Scientist: The target is an acylphosphatase from unclassified Minwuia: MTSEPSDLSALHVVFHGRVQGVWFRGFTCRNAAELGVTGWVRNRLDGTVEAQMVGEGRQINELLRRCRKGPPAAKVEQAIGQPGPLPDPLPTGFRQRDTI

The starting antibody Fv, numbered sequentially along each chain, is: VH: QVQLQQSGAELVRAGSSVKMSCKASGYNFNSGSMNWVKQRPGQGLEWIGYIFVVVDKISYNEKFKGKTTLTVDRSSSTAYMQLRSLTSEDAAVYFCARTVWIFSDDDVIYTGSWGQGTTLTVSS VL: DIQMTQTTSSLSASLGDRVTISCRASQDIGNGLNWYQQKPDGTVKLLIYYTDVLGSGVPSRFSGSGSGTDYSLTISNLEHEDIATYFCQQYRYLPATFGGGTKLEIK

The two are predicted to dock like this:
Amino acid sequence: MTSEPSDLSALHVVFHGRVQGVWFRGFTCRNAAELGVTGWVRNRLDGTVEAQMVGEGRQINELLRRCRKGPPAAKVEQAIGQPGPLPDPLPTGFRQRDTI
Amino acid sequence: QVQLQQSGAELVRAGSSVKMSCKASGYNFNSGSMNWVKQRPGQGLEWIGYIFVVVDKISYNEKFKGKTTLTVDRSSSTAYMQLRSLTSEDAAVYFCARTVWIFSDDDVIYTGSWGQGTTLTVSS
Amino acid sequence: DIQMTQTTSSLSASLGDRVTISCRASQDIGNGLNWYQQKPDGTVKLLIYYTDVLGSGVPSRFSGSGSGTDYSLTISNLEHEDIATYFCQQYRYLPATFGGGTKLEIK
Repeated sequence: MTSEPSDLSALHVVFHGRVQGVWFRGFTCRNAAELGVTGWVRNRLDGTVEAQMVGEGRQINELLRRCRKGPPAAKVEQAIGQPGPLPDPLPTGFRQRDTI
Repeated sequence: QVQLQQSGAELVRAGSSVKMSCKASGYNFNSGSMNWVKQRPGQGLEWIGYIFVVVDKISYNEKFKGKTTLTVDRSSSTAYMQLRSLTSEDAAVYFCARTVWIFSDDDVIYTGSWGQGTTLTVSS
Repeated sequence: DIQMTQTTSSLSASLGDRVTISCRASQDIGNGLNWYQQKPDGTVKLLIYYTDVLGSGVPSRFSGSGSGTDYSLTISNLEHEDIATYFCQQYRYLPATFGGGTKLEIK
């Protein structure tokens, strides 16, 4: 599947600001699909949005750039990221997960 | 600015456990990962693991999984590392280090601050 | 695990010199490489992250370069305060791993 496995990265990121109740997760899923980034996004009970982004560095950076602007009703104040291990198995899409 | 103040040197008997601390100040403790690093003379630096504090996600270097436990106390902005079943191979200097990518406004910032280290001596 | 190799364990140079410290990864790590400085008193400071970006407060006489598996730290106009051990670290893959270090001495 991956002819370029050494180019994949995984980023665990949390978005702070007005990011819930503003279509942020849907926005993230749509943009991830356009960019070929896989993984997931979910709300957290503390008001933040958490995501795992798997893809090439450029794709992840562009997704982050789009998410920082967000949908019109969102106001992303900060995103905090940590590189993480590639998930096994690799995700095949970008999905919303249940709130925790 | 950012300060990571580690607990003092420890002299502990082989076979017992030790818990050392890393108190953070100068930033939002929930923003970032707290890493732990081991340094033995002549063996360089080994990454032990991290806690991504905001989501309580812990990742261990496989080499240290049975040896270490990483925890945090958010109310005191303090990270802890416990080492169990101590042997002479555990004698080292242990550092805590904050690492995080922060994406704010138009900036992408990677920051990495280290504590001063805690020396562990293990007696037989 | 990704092995990071610094083949030069110690290096001696004169004030004002330009020195280059090398670091090699056992596989492609892209731009996921940091450089750290450890002073003789044991304190550690981030010098370079993302292969070539200077850390906060780091003098411009430090620079990083490289790609793929081969990376370098260059110190120009060597100063007495540069006496230290220099470590590379890859963080693209877990576990994060460090090179063995290069001790810089000034004669």

Where does it sit?

Colleague: Mainly along the target strand from Q78 to P83, with light-chain loops near target S6, D7 and P85. Every structure and binding verdict here is computed, not measured.

Scientist: What is the expected effect of Y to H at heavy position 50?

Colleague: It is expected to diminish binding. In CDR-H2, Y50 rests against target Q82 and hydrogen-bonds to the P83 backbone. Histidine may be too short for both jobs, and the variant has no reliable pose.

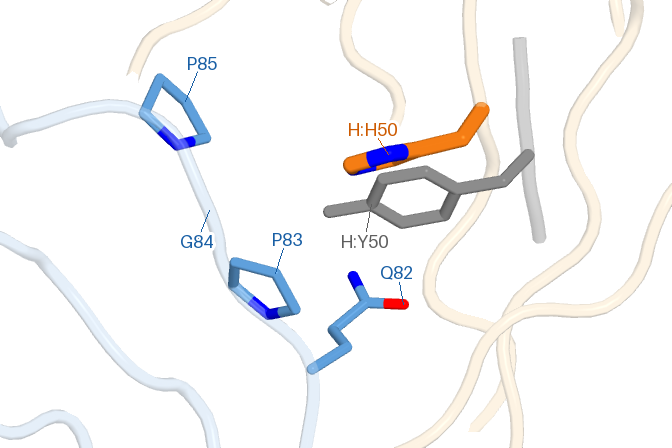
Heavy Y50H near target Q82 to P85, with the old side chain gray, the new orange and the target blue. In every panel, a dashed line is a polar contact in that particular model; the text follows the consensus of the predictions, so the two can differ.

Scientist: Does W to S at heavy 101 outperform the running best?

Colleague: No, it is predicted to underperform, with uncertain placement. This CDR-H3 residue pairs backbones with target G81. Serine could do that too, so side-chain size probably matters.

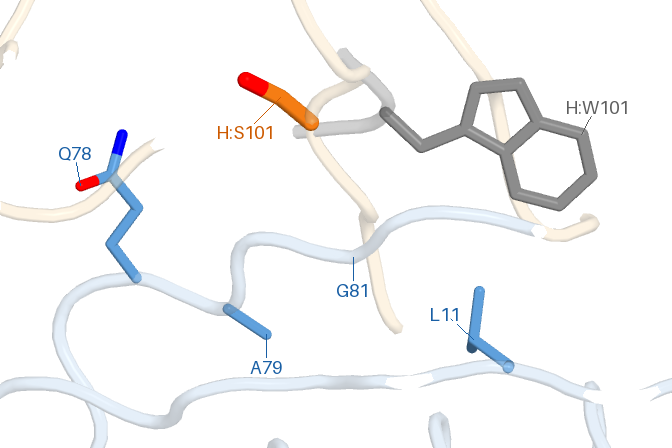
Heavy W101S with target L11, Q78, A79 and G81.

Scientist: Does V to F at heavy 54 reduce binding?

Colleague: Yes, the prediction is weaker binding. Valine in CDR-H2 touches target V14. A rigid ring may crowd that spot, though the model settles on no clear pose.

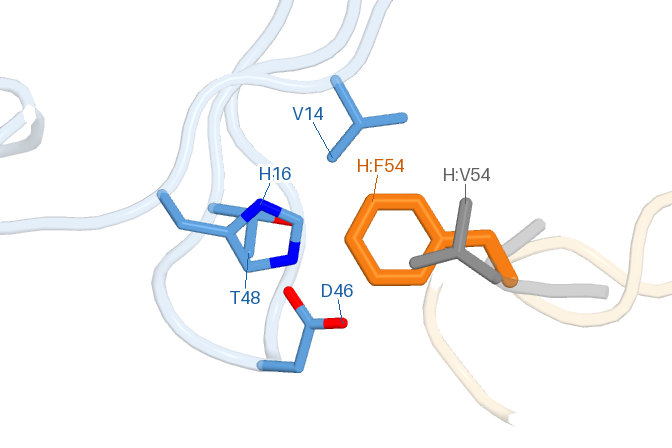
Heavy V54F overlaid on the earlier pose, with target V14, H16, D46 and T48.

Scientist: Is V to K at heavy 55 better, worse or equivalent?

Colleague: Worse, as modelled, with no dependable pose. Valine lies against target R44 and E50. Lysine might suit the glutamate, but could be repelled by the arginine.

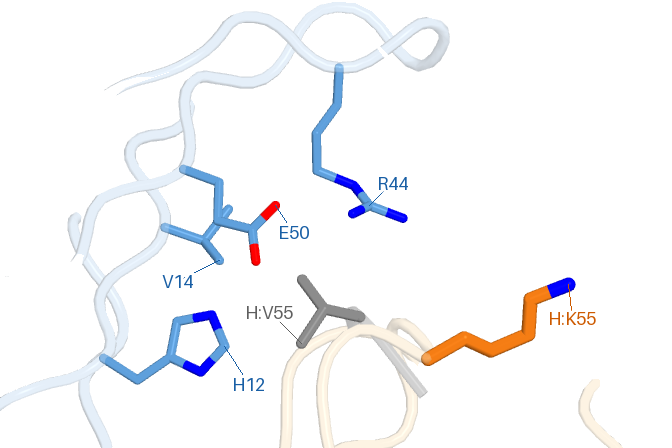
Heavy V55K overlaid on the earlier pose, with target H12, V14, R44 and E50.

Scientist: Does G to V at heavy 32 improve, impair or maintain binding?

Colleague: It likely maintains predicted binding. This CDR-H1 glycine grazes target I80, while valine makes no lasting contact. Contacts appear elsewhere, including heavy F103 against target R68, without net benefit. The starting design stays.

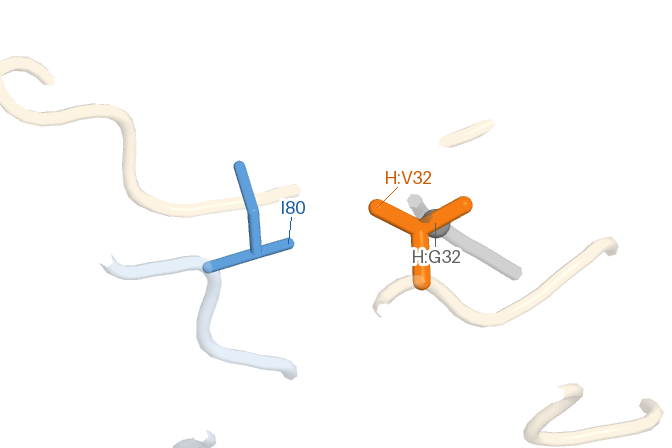
Heavy G32V beside target I80.

Scientist: With F to N at heavy 52, is binding predicted to drop?

Colleague: Yes, it is predicted to drop, and the placement becomes doubtful. The CDR-H2 ring covers target H12, V14, I80, G81 and Q82. Small, polar asparagine presumably cannot replace that broad packing.

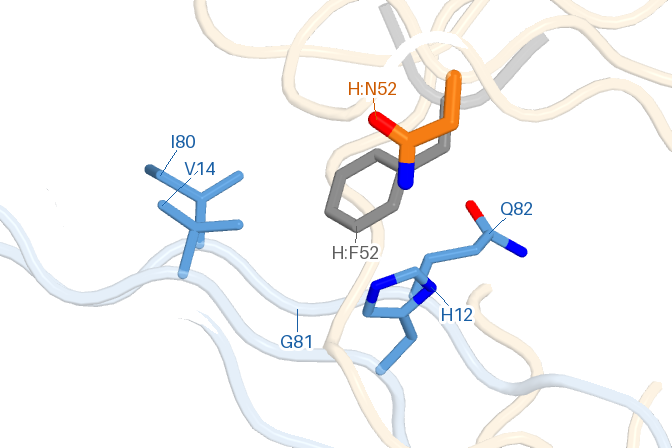
Heavy F52N overlaid on the earlier pose, with target H12, V14 and I80 to Q82.

Scientist: What should V to E at heavy 54 do?

Colleague: It is expected to enhance binding and becomes the running best. Glutamate keeps valine's contact with target V14 and adds a hydrogen bond to H16, apparently outweighing the like charge of nearby target D46. Its flexibility may let it fit where phenylalanine seemingly cannot.

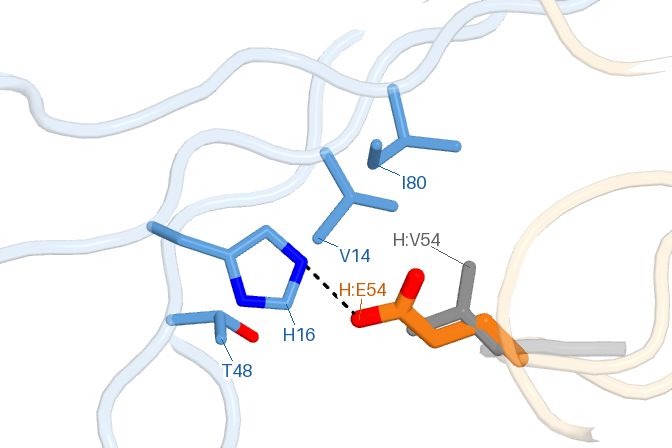
Heavy V54E with target V14, H16, T48 and I80.

Scientist: Does R to S at light 92 beat the running best?

Colleague: No, predicted binding is far worse, without a trustworthy pose. The CDR-L3 arginine now hydrogen-bonds to target S9. Serine probably lacks the reach, and loses a positive charge near target D7.

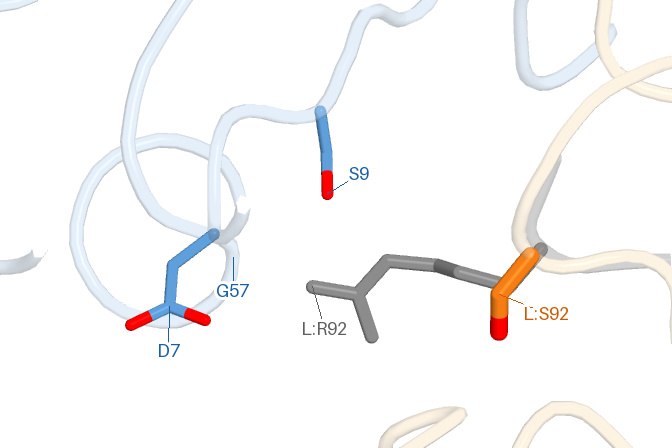
Light R92S overlaid on the earlier pose, with target D7, S9 and G57.

Scientist: Does D to G at heavy 105 weaken binding?

Colleague: No, it increases predicted binding and is carried forward. The CDR-H3 aspartate bonds to target R68 through its backbone, whereas glycine only brushes R68. The contacts do not explain the gain, though glycine may ease the loop's turn.

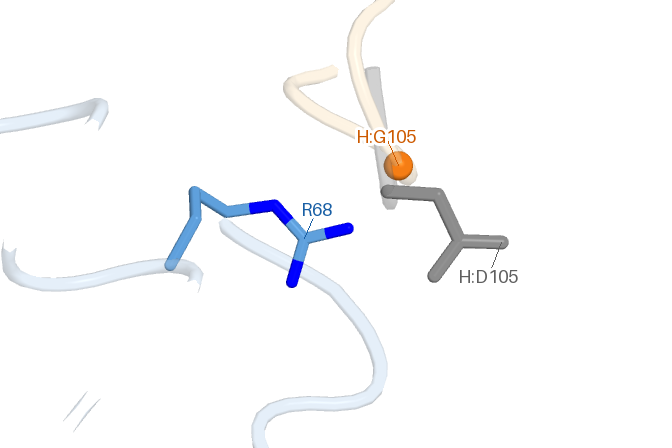
Heavy D105G beside target R68.

Scientist: How do you rate G to D at heavy 32?

Colleague: As a much worse binder by prediction, with no settled pose. Glycine only skims target I80. Since valine is tolerated, a charge beside that hydrophobic residue seems a likelier problem than size.

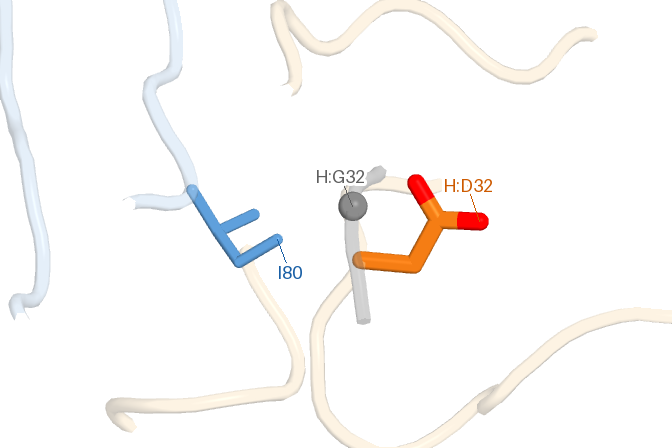
Heavy G32D beside target I80.

Scientist: What is your estimate for S to D at heavy 59?

Colleague: It likely impairs modelled binding. The CDR-H2 serine's faint contact with target P85 disappears and the pose shifts. Heavy T99 gains a hydrogen bond to target Q82, but heavy Y50 loses its bond to P83, heavy F52 leaves I80 and light L94 leaves G84. Those losses may dominate.

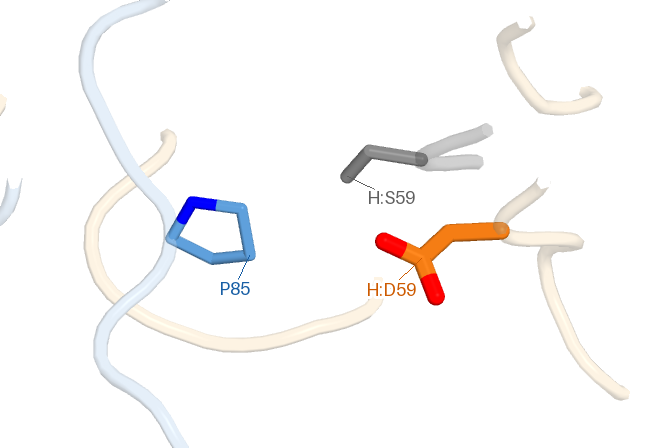
Heavy S59D beside target P85.

Scientist: Suppose G to N at light 32. Does predicted binding fall?

Colleague: No, it is predicted to rise, giving a new running best. This CDR-L1 glycine has no stable contact, while asparagine hydrogen-bonds to target S9 and the L8 backbone, plausibly anchoring the light chain. The pose shifts too: heavy W101 reaches target L11 and heavy Y110 reaches P83, while heavy Y50 loses its P83 bond.

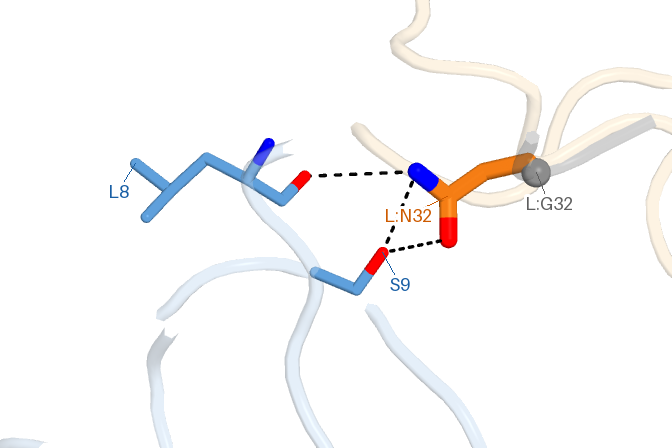
Light G32N with target L8 and S9, the old binder overlaid on the new pose.

Scientist: What do you expect from I to P at heavy 102?

Colleague: Greatly diminished predicted binding, and an unreliable pose. Isoleucine rests on target I80, between heavy W101 and F103, whose backbones pair with the target strand. Proline may distort that pairing.

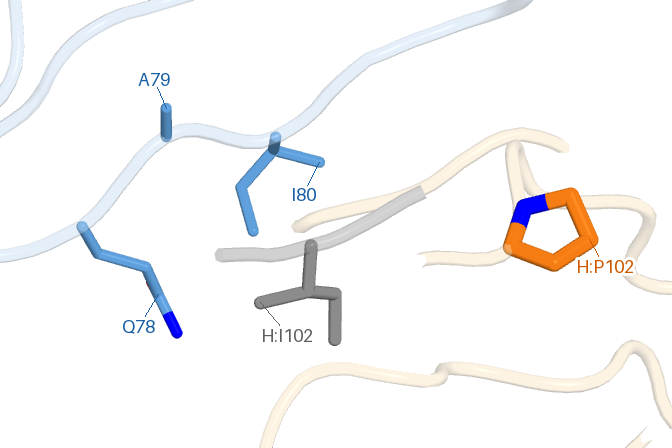
Heavy I102P overlaid on the earlier pose, with target Q78 to I80.

Scientist: Does W to K at heavy 101 outperform the running best?

Colleague: No, they are predicted to perform alike, so tryptophan stays. It now touches target L11, L64, G81 and P83. Lysine keeps the L11 contact and G81 backbone bond, and adds a hydrogen bond to target N61. Its length may supply what serine lacks, although serine is judged in an earlier design.

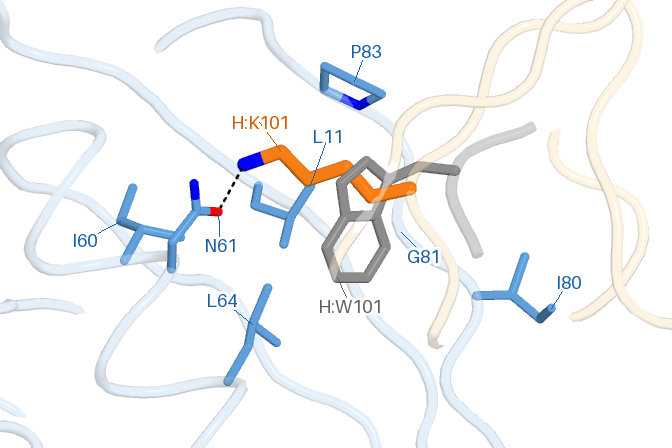
Heavy W101K with target L11, I60, N61, L64, I80, G81 and P83.

Scientist: Does D to W at heavy 106 reduce binding?

Colleague: Yes, the computed drop is large. This CDR-H3 aspartate has no persistent contact, and tryptophan merely grazes target R65. Heavy S31 and I102 lose target I80, and heavy W101 loses L11. Bulk may unsettle the loop, and losing an acid near target R65 and R68 may also hurt.

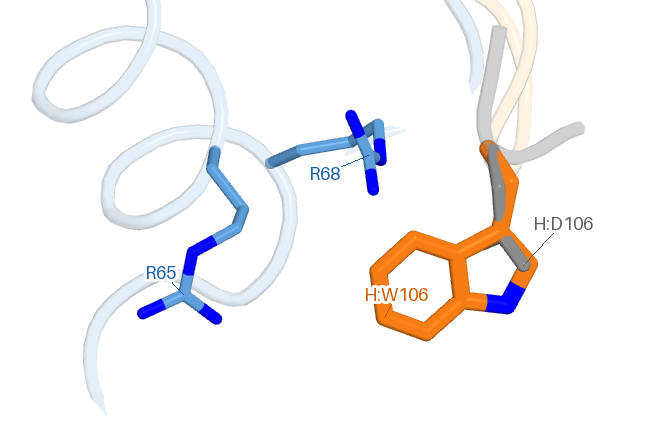
Heavy D106W with target R65 and R68.

Scientist: Is F to L at heavy 103 better, worse or equivalent?

Colleague: It is a better predicted binder, and the change is kept. Leucine gives up phenylalanine's contact with target R68 but retains L64, A79 and the A79 backbone bond. Heavy W101 gains target A79 and I80, and light Y49 gains P83, suggesting that the smaller side chain allows closer seating.

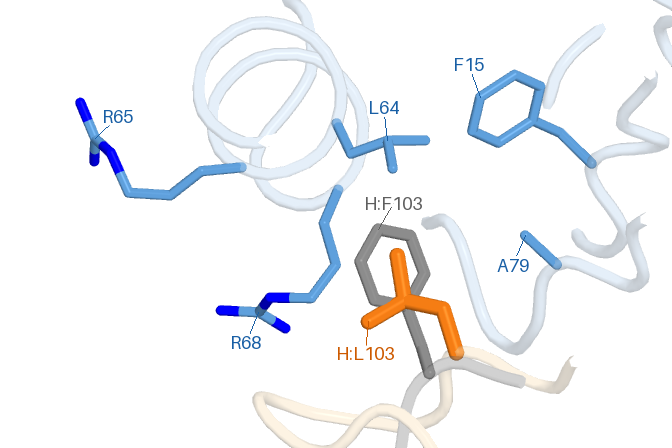
Heavy F103L with target F15, L64, R65, R68 and A79.

Scientist: Which design is best overall?

Colleague: The one combining V to E at heavy 54, D to G at heavy 105, F to L at heavy 103 and G to N at light 32. It is predicted to bind far better than the start, with a confidently modelled interface: VH: QVQLQQSGAELVRAGSSVKMSCKASGYNFNSGSMNWVKQRPGQGLEWIGYIFVEVDKISYNEKFKGKTTLTVDRSSSTAYMQLRSLTSEDAAVYFCARTVWILSGDDVIYTGSWGQGTTLTVSS VL: DIQMTQTTSSLSASLGDRVTISCRASQDIGNNLNWYQQKPDGTVKLLIYYTDVLGSGVPSRFSGSGSGTDYSLTISNLEHEDIATYFCQQYRYLPATFGGGTKLEIK

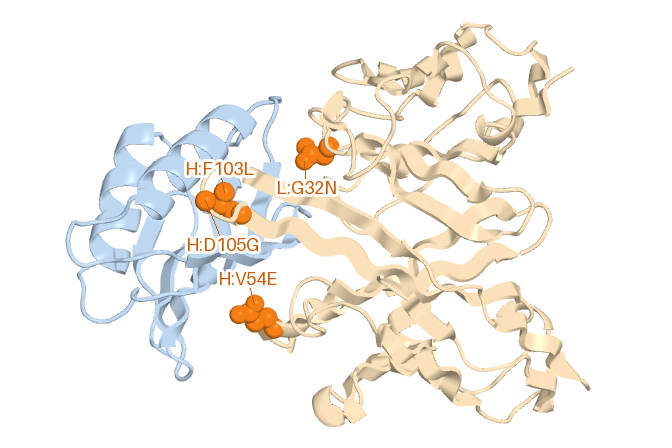
The final complex, target pale blue and binder pale orange, with changed side chains as orange spheres.

Scientist: What does this target want from a binder?

Colleague: The predictions favor backbone pairing with target A79 and G81, supported by a long side chain at heavy 101, isoleucine at 102 and leucine at 103. Beyond that they prefer glycine at heavy 105 and aspartate at 106, which finally forms a salt bridge with target R68.

In CDR-H2, they favor tyrosine at heavy 50 against target Q82, phenylalanine at 52 across the strands, glutamate at 54 reaching H16, and valine at 55. On the light chain, they favor asparagine at 32 and arginine at 92, hydrogen-bonding to the target's S6 to S9 stretch.

They disfavor shrinking heavy 50, 52, 101 or light 92 to the small polar residues tried. They also count against aspartate at heavy 32 or 59, lysine at 55, bulky rings at 54 or 106, and proline at 102.